The target is an HTH merR-type domain-containing protein from Micrococcales.

Target sequence: MVDVVDTTRTFSIGELARLAGVSVHTLRWYEAEGLFPRDVPRTSGGRRVYAHDSLAWLALLGRLRESGAPIALLREYAALVRAGSGNEAERLALLRAHERSLDAQIESLIACRQVIHDKAAGYQEALVARGLL

Starting nanobody, numbered sequentially along the chain: QVQLAESGGGLVQAGGSLRLSCAASGRTDSIIFEGWFRQAPGKERDFVAGIHVGDGDTYYADSVKGRFTITRDNYKNTLYLQMDSLKPEDTAVYYCKGLYYDASLDKYLSVWGQGTLVTVSS

Modelled complex:
Amino acid sequence: MVDVVDTTRTFSIGELARLAGVSVHTLRWYEAEGLFPRDVPRTSGGRRVYAHDSLAWLALLGRLRESGAPIALLREYAALVRAGSGNEAERLALLRAHERSLDAQIESLIACRQVIHDKAAGYQEALVARGLL
Amino acid sequence: QVQLAESGGGLVQAGGSLRLSCAASGRTDSIIFEGWFRQAPGKERDFVAGIHVGDGDTYYADSVKGRFTITRDNYKNTLYLQMDSLKPEDTAVYYCKGLYYDASLDKYLSVWGQGTLVTVSS
């Protein structure tokens, strides 16, 4: 099923928080940290208005944060997006820096899992040898 | 802090060659990207070529592919741009840019050189 994107749709802060699965406090913190790709305009009554692509942006931020991306990296990434076209190689450098960090974590976890597997195999052999299995 | 200084600009005939250098100084071990940008009079600053310092991957604007070569000497912390088959439309001030992580500030920072003028006469 293909969803239709309405590029004129906007969100209130409460609506966006609900749809993105985050708190209103988190959205305010994102704005304060400079993590939005554009300034967040306000109505005449002072309420925040979020553009149609805000939900996709928050999904990206959520995945990057869940994977442990440092706030410093996310802040610079958002700043490069705000600056406009021509810095795509720089955006890629930041994302590859995070990919390398993730690759290192994955390799460490694989090594840890192997140590545990070897220990378990040793105990299983001992139990078999003693007739306890 | 990181500082960048360009050199090697000048006047050259169309079809000629120039080599630009960009020397990095200061805390250079945290640089993740270096690149060349250029600005012709009355125009915006445009990406020319970039290099990822860690893996050495290179990136080129379509207008310079096959004519320009970016390299980096990691020992000297110097970025180079070899410009061959130069055309009048390559005339611009060329800027070096670096992107690095400053651990004391916990920030990524960009730094620009002062620029070097390249003029290609027909």

All structures and binding changes described here come from computational prediction, and none has been measured.

## Round 1: Y108R

Y108R is predicted to be a large regression from the parent, here the starting nanobody. In the parent, Tyr108 of CDR3 lies against the target's Ala72, Leu73, Glu76 and Leu94. The variant cannot be placed on the target with confidence. Arginine could in principle pair with Glu76, but the rest of this patch is nonpolar and probably suits a ring better than a flexible, charged chain.

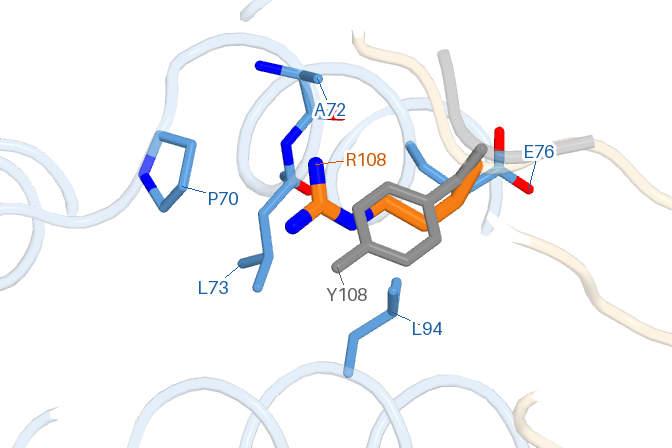
Y108R overlaid on the parent's pose near target Pro70, Ala72, Leu73, Glu76 and Leu94, with the old side chain gray, the new one orange and the target's residues blue. Dashes in these pictures mark polar contacts in a single prediction; the description keeps to bonds found in a majority of the models.

## Round 2: F33R/D57L/L99F

Benchmarked against the parent, the F33R/D57L/L99F variant ranks far lower for predicted binding. In the parent, Phe33 of CDR1 rests on the target's Ala89 and Glu90, Asp57 of CDR2 forms a salt bridge with Arg96, and Leu99 of CDR3 meets Glu76 and Leu94. No reliable pose emerges for the variant. Added charge at 33, lost charge at 57 and extra bulk at 99 are all possible causes, and this round cannot separate them.

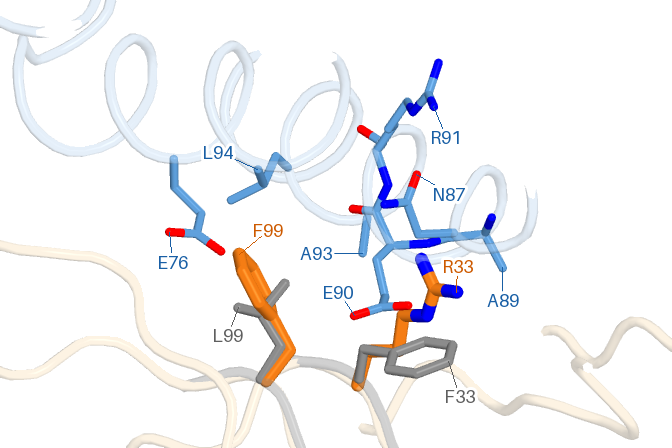
F33R and L99F overlaid on the parent's pose, with target Glu76, Asn87, Ala89, Glu90, Arg91, Ala93 and Leu94.

## Round 3: H52L

H52L leaves the nanobody a stronger predicted binder. His52 in CDR2 hydrogen-bonds to the backbone of the target's Ala89 and lies against Leu92, Ala93 and Arg96. Leucine keeps that packing but gives up the hydrogen bond, while the binder's Tyr59 loses its contact with Ala89 and its hydrogen bond to Arg96. The gain despite these losses suggests that a nonpolar side chain better suits the helical surface around Leu92 and Ala93. The mutation is carried forward.

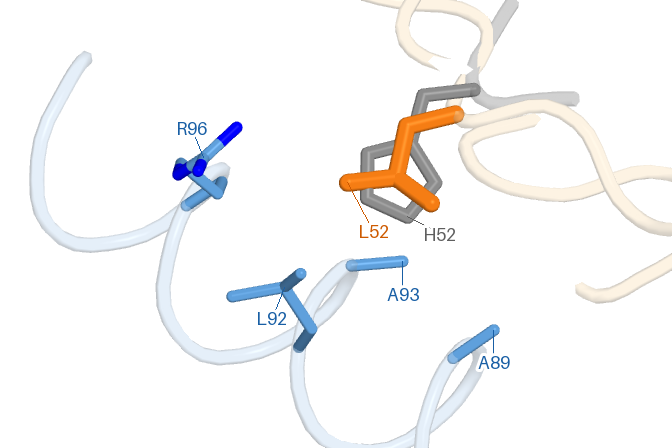
H52L with target Ala89, Leu92, Ala93 and Arg96.

## Round 4: E34Q

In the predictions, E34Q appears to boost binding. Neither glutamate nor glutamine at this CDR1 position makes a lasting contact with the target, so the contacts do not explain the gain. Removing a negative charge might ease repulsion from an acidic part of the site or help the binder's own loops settle. Gln34 joins Leu52 in the parent.

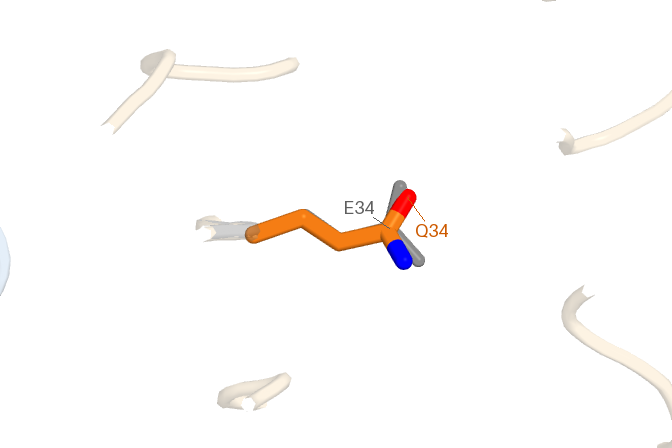
E34Q, with no target residue near enough to be drawn.

## Round 5: L99I/Y101R/S110Y

For L99I/Y101R/S110Y, all in CDR3, the prediction is a steep regression from the parent. Leu99 sits against the target's Glu76 and Leu94, whereas Tyr101 only grazes Ala72 and Ser110 only grazes Glu76 and Glu90. The variant has no dependable pose. Isoleucine branches closer to the backbone, arginine adds charge, and tyrosine needs far more room than serine. Any of these could disturb the loop's fit.

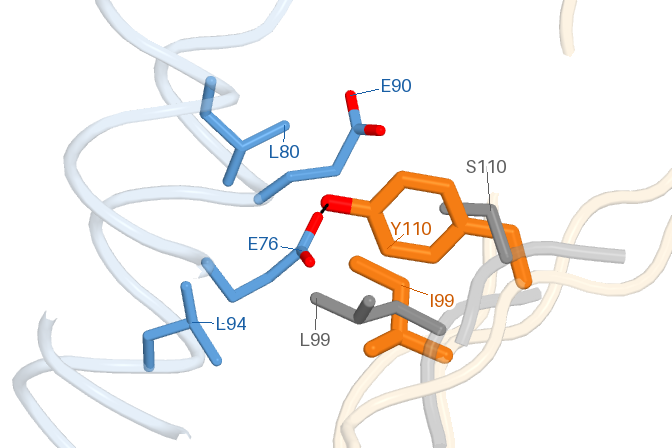
L99I and S110Y with target Glu76, Leu80, Glu90 and Leu94.

## Round 6: D57Q

Set against the parent, the D57Q variant ranks about equally for predicted binding. The salt bridge from the binder's Asp57 to the target's Arg96 disappears, and glutamine finds no consistent contact in its place. That bridge seems dispensable, perhaps because the binder's Asp55 can also pair with Arg96. The parent keeps Asp57.

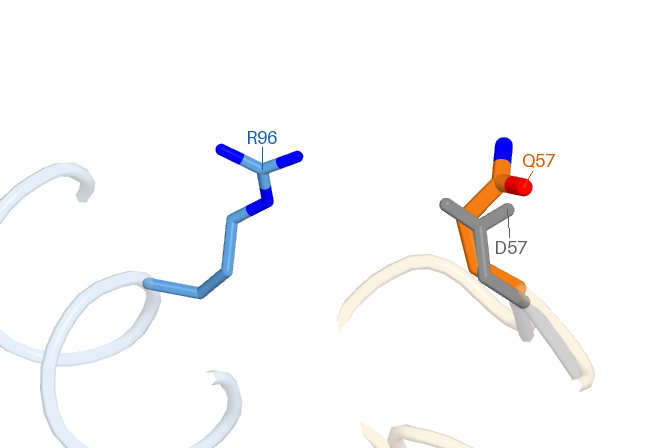
D57Q with target Arg96.

## Round 7: F33M

F33M makes the nanobody a much weaker binder in the prediction. Phe33 covers the target's Ala89 and Glu90, and with methionine there the complex can no longer be modelled with confidence. Methionine is also hydrophobic, so the position probably depends on the flat, rigid shape of the ring. F33R could therefore have been enough to cause the loss in round 2, though it is never tested alone.

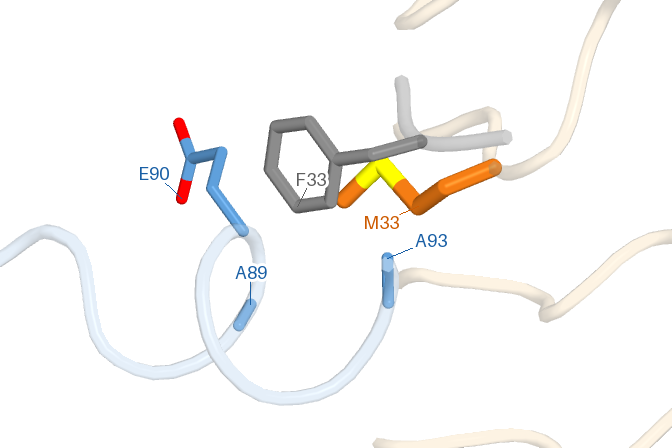
F33M with target Ala89, Glu90 and Ala93.

## Round 8: K107N

K107N appears neutral for computed binding. Lys107 in CDR3 just brushes the target's Ala72, and asparagine brushes Ala72 and Arg75. Such glancing contact suggests a rim position where neither length nor positive charge matters much. The mutation is not kept.

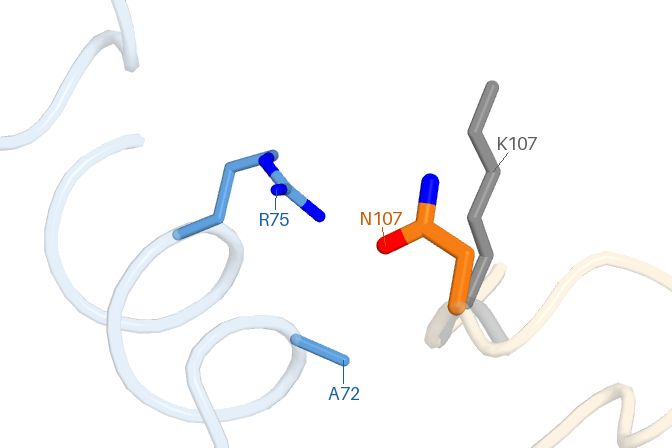
K107N with target Ala72 and Arg75.

## Round 9: I32P

With I32P, predicted binding falls far below the parent's. Ile32 in CDR1 sits on the target's Ala93 and Leu94, and the proline variant finds no trustworthy pose. Proline has less nonpolar reach, restricts the backbone and lacks an amide hydrogen. It may both shrink this contact and misplace the neighbouring Phe33.

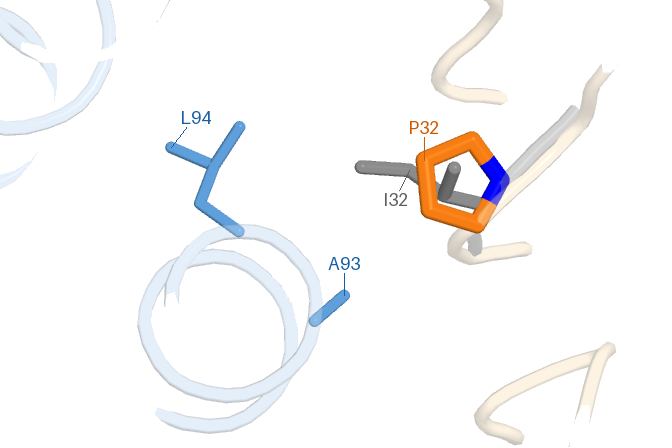
I32P overlaid on the parent's pose, with target Ala93 and Leu94.

## Round 10: K97R/K107A/S110T

Compared with the parent, the K97R/K107A/S110T variant ranks higher for predicted binding. All these positions are in CDR3. Arg97 keeps the packing and salt bridge that lysine makes with the target's Glu90. Ala107 still only skims Ala72, and Thr110, like serine, skims Glu76 and Glu90. The visible change is at the binder's Leu99, which now also lies against Glu90.

The loop may sit more snugly, or arginine's broad charged group may suit Glu90 better, but no single mutation can be credited. All three are carried forward.

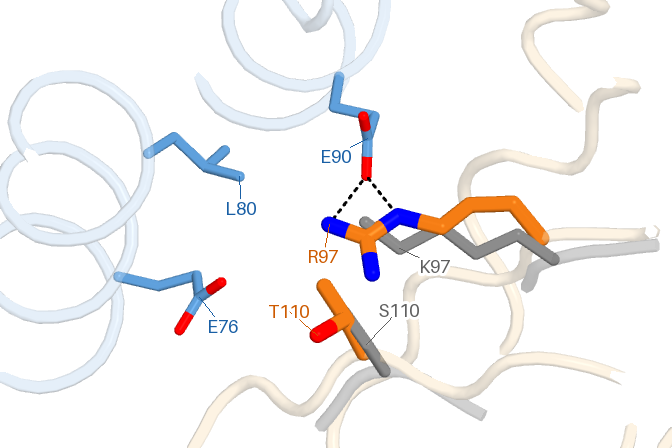
K97R and S110T with target Glu76, Leu80 and Glu90.

## Round 11: I32L

I32L leaves the nanobody an about equally good predicted binder. Leucine holds on to the target's Ala93 but loses Leu94, and the binder's Leu99 loses its contact with Glu76. Beside the proline result, this suggests that position 32 tolerates a shift in packing if the residue stays aliphatic and leaves the backbone unconstrained. The parent retains Ile32.

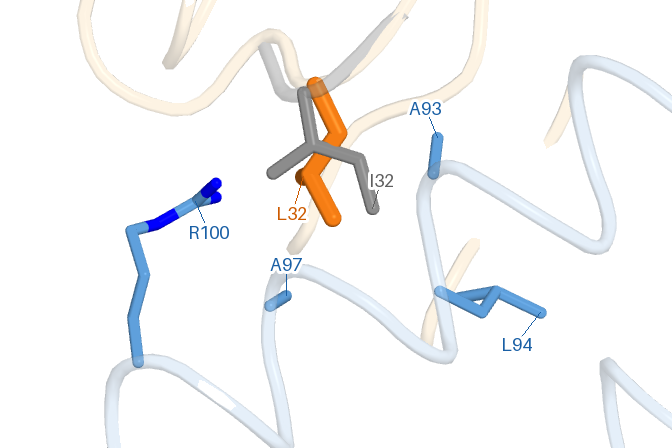
I32L with target Ala93, Leu94, Ala97 and Arg100.

## Round 12: Y108M

By the predictions, Y108M appears to compromise binding. Methionine keeps tyrosine's contacts with the target's Ala72, Glu76 and Leu94 but no longer reaches Leu73. The loss is milder than with arginine in round 1, although the parents differ. Together the results suggest that this patch wants a nonpolar surface and that a broad ring covers it best. Tyr108 stays.

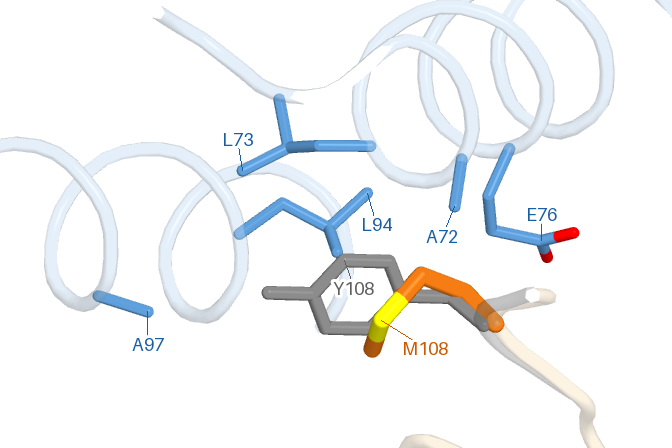
Y108M with target Ala72, Leu73, Glu76, Leu94 and Ala97.

## Round 13: I32L/Q34M/D57E

The prediction for I32L/Q34M/D57E is essentially no change from the parent. Where Ile32 rests on the target's Ala93 and Leu94, leucine now only grazes Ala93 and Ala97. Met34, like glutamine, has no lasting target contact, and Glu57 preserves the salt bridge to Arg96. Elsewhere, the binder's Leu52 loses its packing with Arg96, and Leu99 loses Glu76.

The tolerance of methionine fits the idea that position 34 mainly benefits from being uncharged, though effects could cancel within this set. None of the mutations is kept.

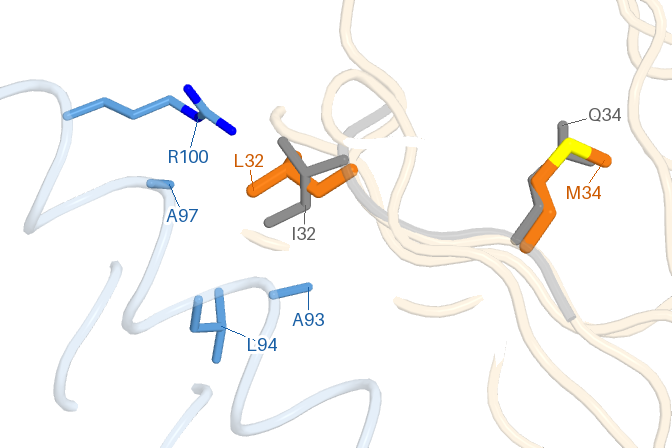
I32L and Q34M with target Ala93, Leu94, Ala97 and Arg100.

## Round 14: D55P

Benchmarked against the parent, the D55P variant ranks about level for predicted binding. Asp55 in CDR2 forms a salt bridge with the target's Arg96, whereas proline lies against Arg100, and the binder's Leu52 also loses contact with Arg96. The new packing may offset these losses, or Asp57 may be a sufficient partner for Arg96. The parent keeps Asp55.

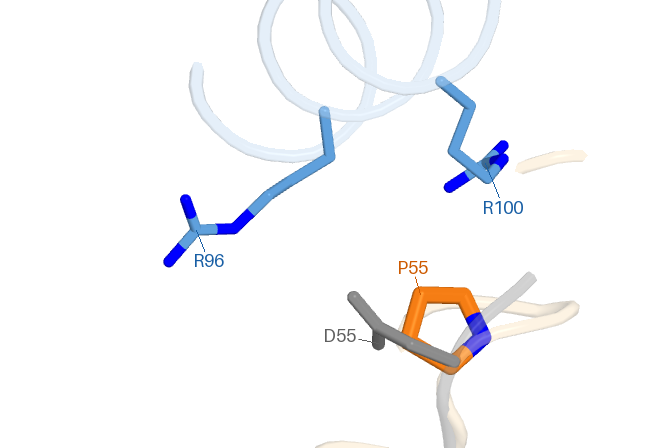
D55P with target Arg96 and Arg100.

## Round 15: Y101M

Y101M leaves the nanobody's expected binding about where it was. Tyr101 in CDR3 makes only a faint contact with the target's Ala72, and methionine makes none that persists. Unlike Tyr108, this ring appears to contribute little to the interface. The mutation is not adopted.

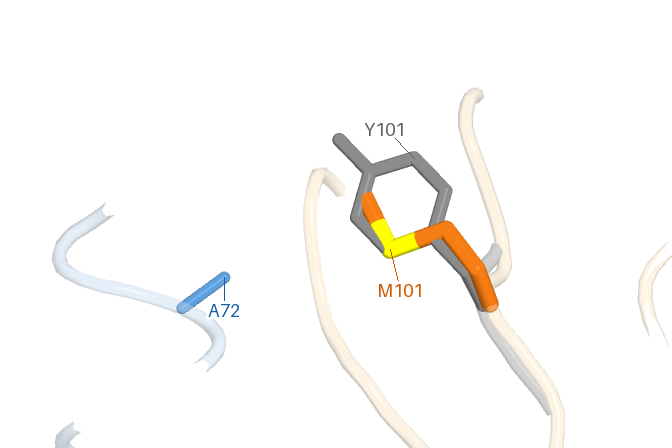
Y101M with target Ala72.

## Round 16: L99E

In the modelling, L99E appears to compromise binding severely. The binder's Leu99 nestles among the target's Glu76, Glu90 and Leu94, and the variant yields no credible pose. Glutamate here would bring a negative charge close to acidic side chains while removing nonpolar contact with Leu94, which probably accounts for the loss. The parent keeps Leu99.

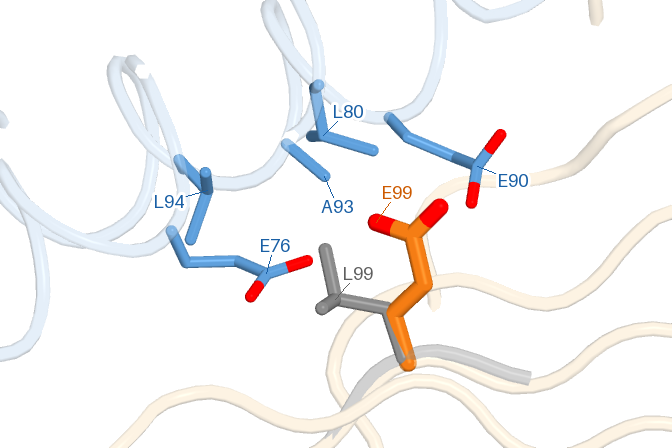
L99E overlaid on the parent's pose, with target Glu76, Leu80, Glu90, Ala93 and Leu94.

## Round 17: S30N

S30N brings no appreciable change from the parent in predicted binding. Neither serine nor asparagine at this CDR1 position stays in contact with the target, so exchanging one small polar residue for another probably leaves the interface alone. Ser30 is retained.

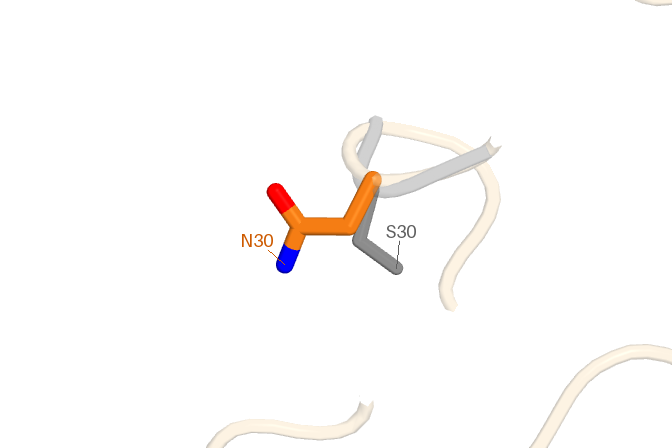
S30N, with no target residue within drawing range.

## The resulting design

The best design overall is the round 10 variant, which carries E34Q/H52L/K97R/K107A/S110T. It ranks far above the starting nanobody for predicted binding, and its modelled interface is moderately confident.

Final sequence: QVQLAESGGGLVQAGGSLRLSCAASGRTDSIIFQGWFRQAPGKERDFVAGILVGDGDTYYADSVKGRFTITRDNYKNTLYLQMDSLKPEDTAVYYCRGLYYDASLDAYLTVWGQGTLVTVSS

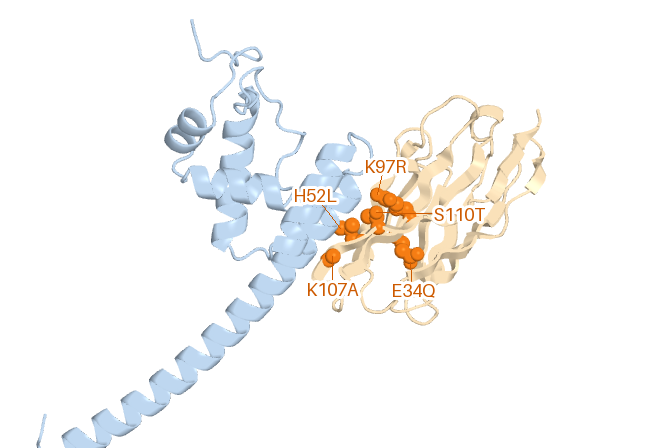
The whole final complex, with the target pale blue, the binder pale orange and the side chains that differ from the start as orange spheres.

## What this target wants

The predictions favor well-shaped nonpolar side chains against the target's helices. They prefer aromatic rings at binder position 108, over the target's Ala72, Leu73, Glu76 and Leu94, and at position 33, over Ala89 and Glu90. They favor leucine at 99, among Glu76, Glu90 and Leu94, and leucine over histidine at 52, against Leu92, Ala93 and Arg96. Position 32, by Ala93, accepts isoleucine or leucine. The binder's Tyr59 and framework Phe47 also contact Leu92 and Ala89 respectively, but neither is varied.

Among charged and polar positions, the best design pairs Arg97 with the target's Glu90, though an uncharged residue is never tried there. Either Asp55 or Asp57 can give up its salt bridge to Arg96 at little predicted cost, while losing both is untested. An uncharged residue is favored at 34, and binder positions 30, 101 and 107 tolerate the single substitutions tried.

The predictions argue against arginine at 108, glutamate at 99, proline at 32, and methionine in place of the ring at 33 or 108. Isoleucine and phenylalanine at 99, arginine at 33 or 101, leucine at 57 and tyrosine at 110 appear only in combinations with much weaker predicted binding, so they call for caution until tested alone.